Student: What is the target, and what is its site like?

Tutor: It is a Knr4/Smi1-like domain-containing protein from Gammaproteobacteria, possibly just one domain of it. The site combines a helical surface, bearing charged and aromatic side chains, with neighbouring loops rich in glycine.

Student: The target's sequence is: MSEAALARVERWYGAALAAPLRAFVLAHGGREIGAVRLYPADEIVERNETYETRDYCPGYLTVGDDGGGRAVVVHAALTPPTVFVVGHGSMSKADFVAVGSGLQAWIEGGCAVD

The starting minibinder, 65 residues long, is: MNFDPNITEGMVEQYKDDPEVLLRLARIFKKAYSEVTDPEQHRKVEELYIFTSQLYFEARERLNQ

Here is the predicted structure of the unmutated complex.
Amino acid sequence: MSEAALARVERWYGAALAAPLRAFVLAHGGREIGAVRLYPADEIVERNETYETRDYCPGYLTVGDDGGGRAVVVHAALTPPTVFVVGHGSMSKADFVAVGSGLQAWIEGGCAVD
Amino acid sequence: MNFDPNITEGMVEQYKDDPEVLLRLARIFKKAYSEVTDPEQHRKVEELYIFTSQLYFEARERLNQ
């Protein structure tokens, strides 16, 4: 079950994830919606370590990608977390583009990345 | 390990079954992305990073099968 995987994410991250983010990963992890693949909880640590999210944009998590070179990132603690995209080559907060004002609205809008 | 501008996706693909090498290559390409200023090379390095990262996750998935 994904709850144990989320607990591993929180231990790796060093703090609890915001409740909307936790609910989002549990409900939608592993889905492909529009151009976006959303990571199941058990891939989050490896994906974030590979992309070095904590080093490049501390406080954020990569929760998915568009398959075309952009990461989907959210702040791990904010409520509601704005949804951003950023090129994998950059991963810099200065290059974040907001694509959703919250996870629920973004999901309901079809995970738009434009 | 340092970025070699002659590296191609075909060369990286030869390591498709070696996730340790693929991760090291991805790290090299990510570092190069922050250092390279020529627009054409910058785009090529980003493409190499994305391609290498995808191969890495595919190799890791096969190991978990």

How are mutations judged?

Tutor: Each design is compared with the best design so far. The structures, and every verdict on whether binding rises, falls or holds, are computed rather than measured.

Student: Would you call Q54E+F57L, in the binder's third helix, beneficial, detrimental or neutral?

Tutor: The starting binder has no reliable placement on the target, so its Gln54 and Phe57 have no assignable contacts. The pair is predicted to be detrimental. This design cannot be placed reliably either, which leaves the decline unexplained.

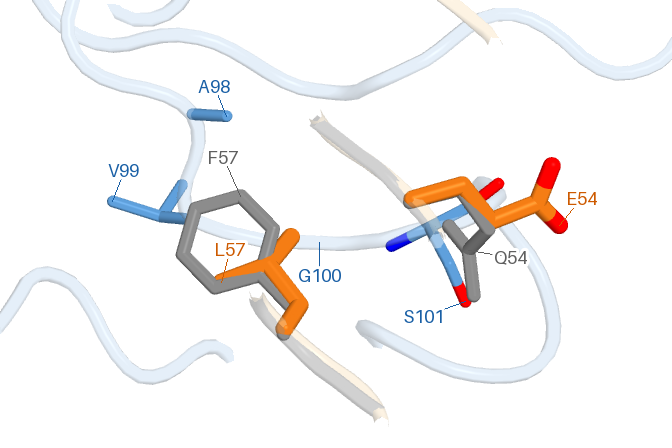
Q54E+F57L near target Ala98, Val99, Gly100 and Ser101, with old side chains in gray, new ones in orange and target residues in blue. Here and below, any dashes link polar atoms that lie close in one sampled model; the text goes by what most predictions agree on, which may be fewer bonds.

Student: If we introduce R27K+Y49F, in helices two and three, should we expect improvement?

Tutor: Binder Arg27 and Tyr49 have no known partners at this stage. No, expect a decline. The mutations preserve a positive charge and an aromatic ring, but the placement remains too uncertain to interpret.

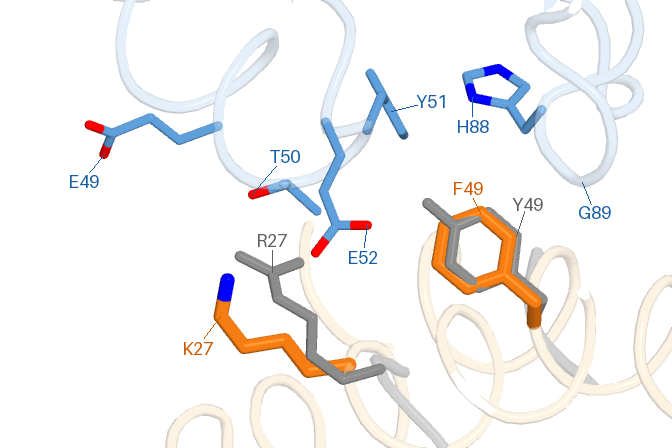
R27K+Y49F with target Glu49, Thr50, Tyr51, Glu52, His88 and Gly89.

Student: Suppose the starting binder acquires I50E+F57L in helix three. Which way does binding move?

Tutor: Contacts for binder Ile50 and Phe57 are likewise undefined. Predicted binding moves downward. A hydrophobic side chain becomes an acid and a ring is removed, but no dependable complex shows which matters.

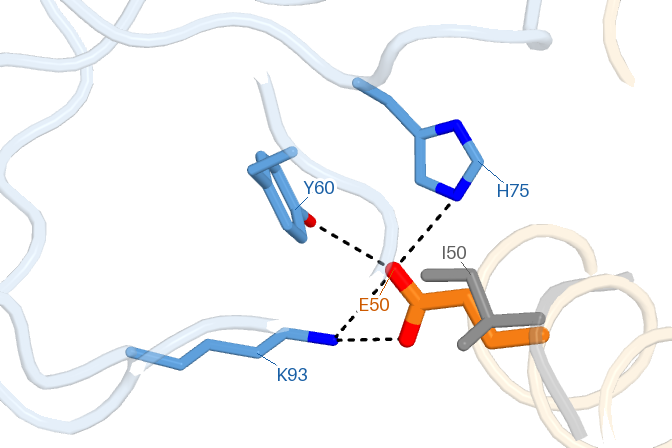
I50E with target Tyr60, His75 and Lys93.

Student: In what direction, if any, does L23K+Y33F in helix two move binding?

Tutor: Neither Leu23 nor Tyr33 of the binder has an established contact here. The computed direction is downward, again without a trustworthy arrangement to explain it. The starting sequence remains the best design so far.

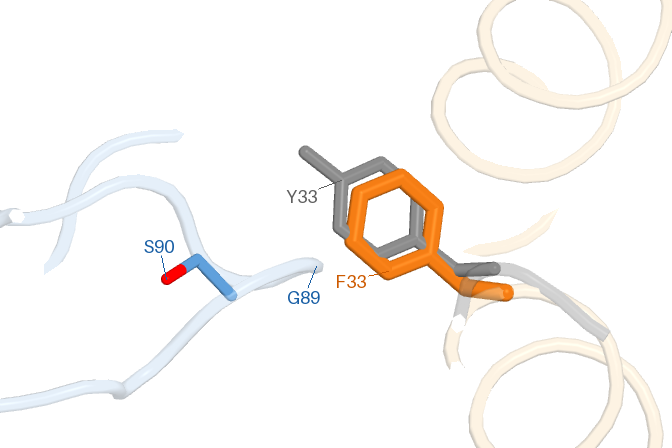
Y33F with target Gly89 and Ser90.

Student: Would S53A+F57L, in helix three, strengthen the binder's grip?

Tutor: Binder Ser53 and Phe57 start without defined partners. Yes, the grip is predicted to strengthen, and both mutations are carried forward. The binder now takes a clear position, with its Ala53 against target Tyr51 and its Leu57 against target Glu46, Arg47, Thr50 and Tyr51.

Alanine favors helices and offers a small nonpolar surface to the tyrosine ring, while leucine may fit where a rigid phenylalanine does not. Neither earns the credit alone, and F57L also appears in designs predicted to be worse.

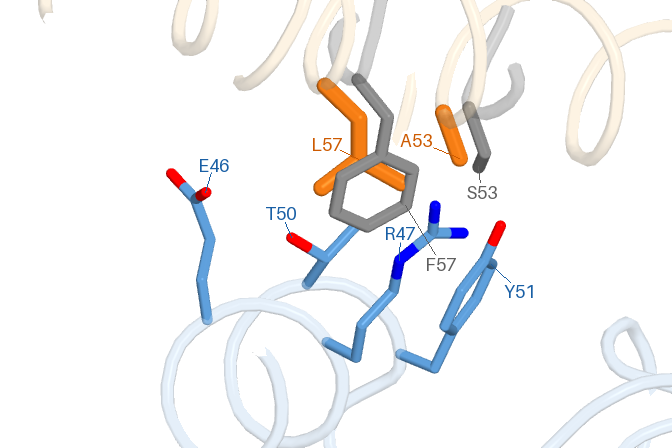
S53A+F57L with target Glu46, Arg47, Thr50 and Tyr51.

Student: Which label suits A53L: beneficial, detrimental or neutral?

Tutor: Binder Ala53 rests against target Tyr51. The prediction is strongly detrimental, and the binder loses its defined position. Since this is a single mutation, the effect belongs to this residue. The space beside the ring probably accommodates a methyl group but not a leucine, so more hydrophobic surface need not help.

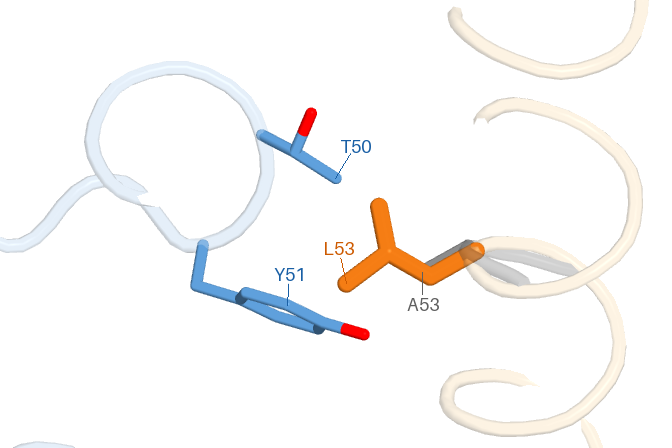
A53L with target Thr50 and Tyr51.

Student: Should we expect a better binder from Y33T+R60H?

Tutor: Binder Tyr33, in helix two, lies against the target loop at Gly89 and Ser90. Binder Arg60, in helix three, touches target Glu46 and forms a salt bridge with it. No, expect a steep decline, with no convincing docking. Threonine probably covers less of the loop, and histidine is shorter than arginine and mostly uncharged. Either could be responsible.

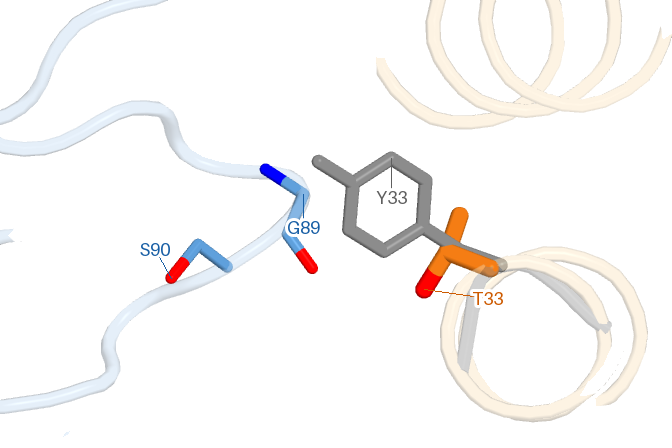
Y33T with target Gly89 and Ser90.

Student: If the best design so far acquires R60L alone, where does binding go?

Tutor: This replaces the same binder arginine that pairs with target Glu46. Predicted binding goes sharply downward, and the placement becomes uncertain. Leucine can pack but cannot form a salt bridge, which suggests that charge and reach matter here. That reading also fits the design containing histidine.

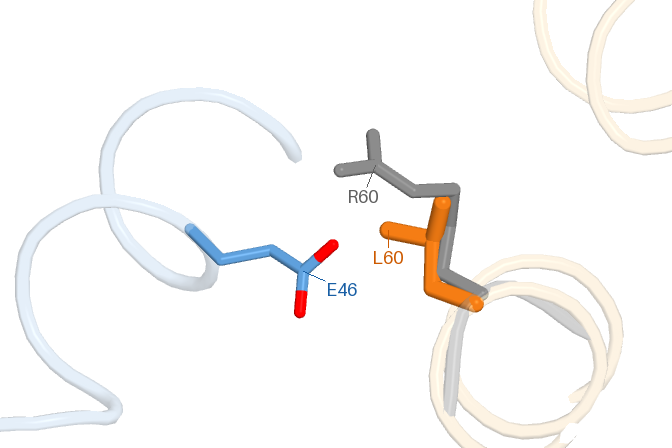
R60L with target Glu46.

Student: Which way, if at all, does K30R+Y56F shift binding?

Tutor: Binder Lys30, in helix two, contacts target Tyr56 and Gly89 and hydrogen-bonds to the target backbone at His88 and Gly89. The binder's own Tyr56, in helix three, leans on target Thr50. Modelled binding shifts upward, making this the best design so far.

Binder Arg30 keeps the same packing partners, while its hydrogen bonds now go to the backbone of target Gly89 and Ser90. Binder Phe56 still meets target Thr50, so that contact needs no hydroxyl. Arginine's broad charged tip may suit the loop better, but the two mutations' contributions cannot be separated.

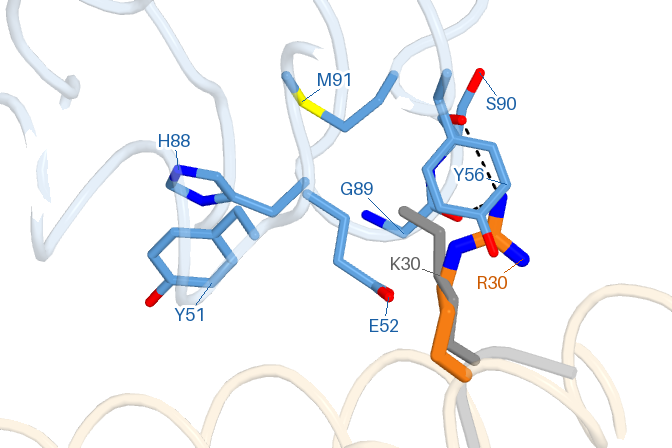
K30R with target Tyr56, His88, Gly89, Ser90 and nearby residues.

Student: Does Y33I+A53K tighten the hold on the target?

Tutor: At this point binder Tyr33 touches target Gly89, and binder Ala53 touches target Tyr51. No, the predicted hold is much weaker, and no reliable complex emerges. Lysine may crowd the tyrosine ring, as leucine seems to, while isoleucine lacks a flat face to lay on the loop. Their shares of the loss are unknown.

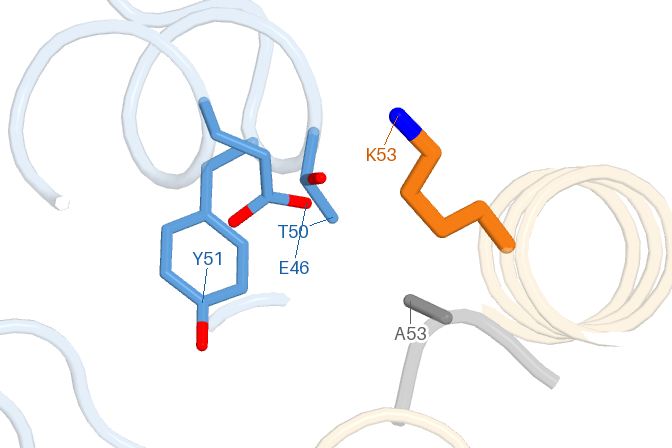
A53K with target Glu46, Thr50 and Tyr51.

Student: Is R27Q+R30T, in helix two, beneficial, detrimental or neutral?

Tutor: Binder Arg27 hydrogen-bonds to the backbone of target Glu49 and Thr50, and lies against target Glu52 in a salt bridge. Binder Arg30 contacts target Tyr56 and bonds to the loop backbone at Gly89 and Ser90. The pair is computed to be highly detrimental, leaving the binder's position unresolved. Shorter, neutral side chains probably cannot reproduce this polar network, though neither loss is isolated.

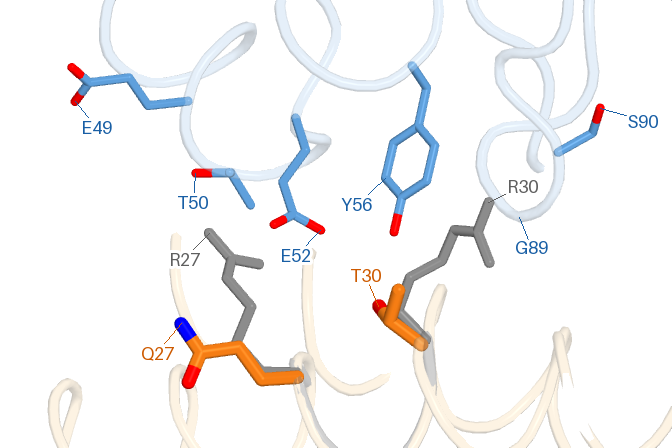
R27Q+R30T with target Glu49, Thr50, Glu52, Tyr56, Gly89 and Ser90.

Student: If we introduce R27S+L57P, is improvement expected?

Tutor: Binder Arg27 engages target Glu49, Thr50 and Glu52, while binder Leu57 nestles among target Glu46, Arg47, Thr50 and Tyr51. No, expect a large decline. New contacts cannot be assigned, but both mutations are plausible causes. Serine cannot supply the salt bridge, and proline tends to disrupt a helix because it lacks a backbone amide hydrogen.

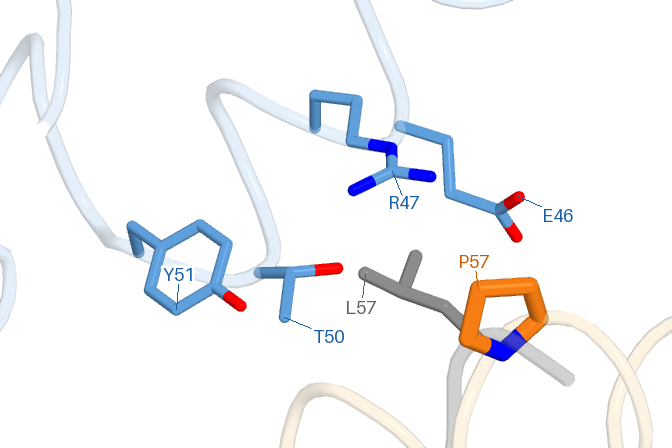
L57P with target Glu46, Arg47, Thr50 and Tyr51.

Student: Imagine the best design so far with R27Y+I50L. Which direction does binding take?

Tutor: Binder Arg27 has those same polar contacts, and binder Ile50 sits against target Gly69. Predicted binding heads far downward, with no settled arrangement. Tyrosine is large but uncharged, so size alone may not replace arginine. Leucine also branches differently from isoleucine and could fit less well against the glycine.

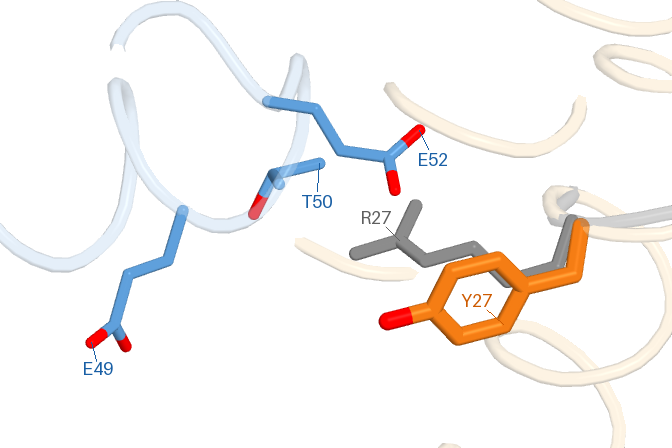
R27Y with target Glu49, Thr50 and Glu52.

Student: In what direction, if any, does Q54E alone move binding?

Tutor: Binder Gln54, in helix three, only grazes target Arg47 and Tyr51. Computed binding moves strongly upward, and this becomes the best design so far. Binder Glu54 forms a salt bridge with target Arg47 and a hydrogen bond to target Tyr51. Elsewhere, the binder's own Glu46 gains a hydrogen bond to the backbone of target Gly89, while binder Leu57 loses contact with target Tyr51.

Glutamate is about the size of glutamine, so it probably adds a complementary charge without crowding. Yet Q54E+F57L is predicted to harm the starting binder. The charge may pay off only when the surrounding interface holds it in position.

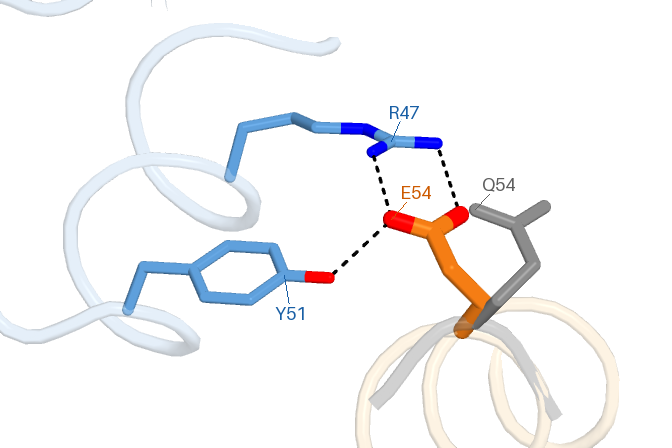
Q54E with target Arg47 and Tyr51.

Student: Would E54I+L57Y make the grip firmer?

Tutor: Binder Glu54 bonds to target Arg47 and Tyr51, and binder Leu57 contacts target Glu46, Arg47 and Thr50. No, the modelled grip weakens greatly, and the docking is no longer dependable. Isoleucine cannot make glutamate's polar interactions, and tyrosine may be too bulky for leucine's place. One or both could account for the drop.

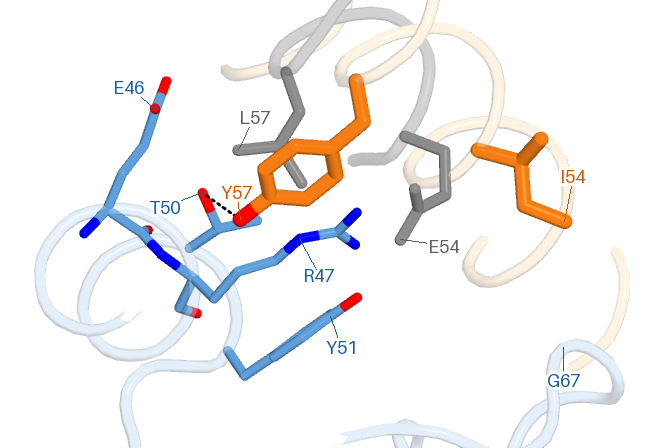
E54I+L57Y with target Glu46, Arg47, Thr50, Tyr51 and Gly67.

Student: How would you label Y33I+L57E: beneficial, detrimental or neutral?

Tutor: Binder Tyr33 covers target Gly89 and Ser90, and binder Leu57 sits against target Glu46, Arg47 and Thr50. The predicted effect is severely detrimental, with no clear placement. Losing the ring may uncover the loop, while the new glutamate gives up nonpolar packing and could repel target Glu46. The pair does not reveal which dominates.

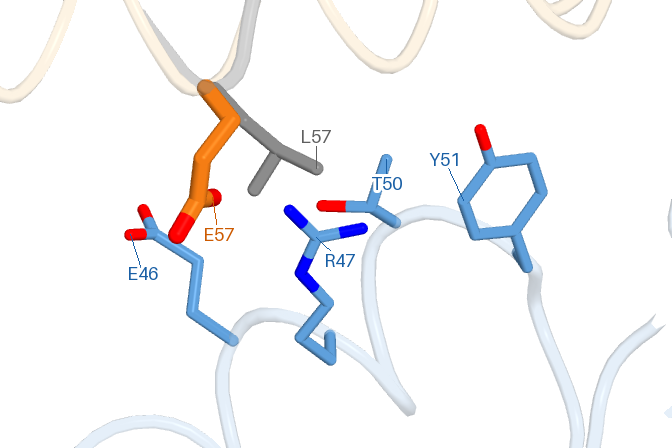
L57E with target Glu46, Arg47, Thr50 and Tyr51.

Student: Which design is best overall?

Tutor: It carries K30R+S53A+Q54E+Y56F+F57L. It is predicted to bind far better than the start, and its interface is modelled with confidence.

Its sequence is: MNFDPNITEGMVEQYKDDPEVLLRLARIFRKAYSEVTDPEQHRKVEELYIFTAELFLEARERLNQ

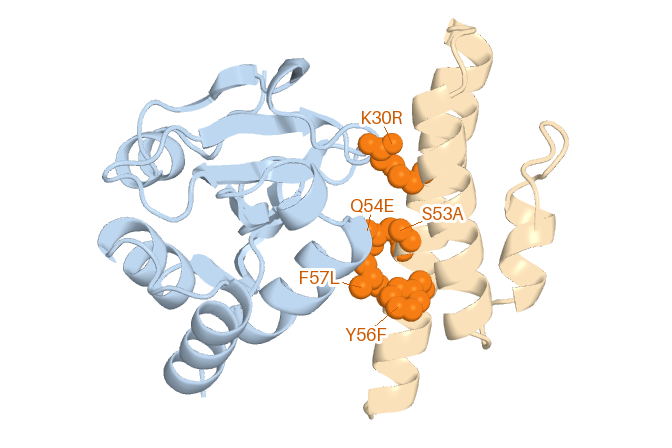
The whole final complex, with the target in pale blue, the binder in pale orange and side chains that differ from the start as orange spheres.

Student: So what does this target want from a binder?

Tutor: The predictions favor compact packing surrounded by matched charges. On binder helix three, that means a small Ala53 against target Tyr51 and an aliphatic Leu57 against the target helix. Around them, the binder's acidic Glu54 meets target Arg47 and Tyr51, and its long, basic Arg60 meets target Glu46. Binder Glu46, Tyr49 and Ile50 extend the interface toward the target loops, and binder Phe56 covers target Thr50.

On helix two, the favored design uses Arg27 for target Glu52 and nearby backbone, with Arg30 and aromatic Tyr33 for the target loop at Gly89 and Ser90.

Single mutations give the clearest guidance: at binder positions 53, 54 and 60, the predictions favor a small, an acidic and a basic side chain, respectively. Paired mutations also argue, less directly, against replacing the helix two arginines, removing the ring at binder position 33, or putting proline, tyrosine or glutamate at binder position 57.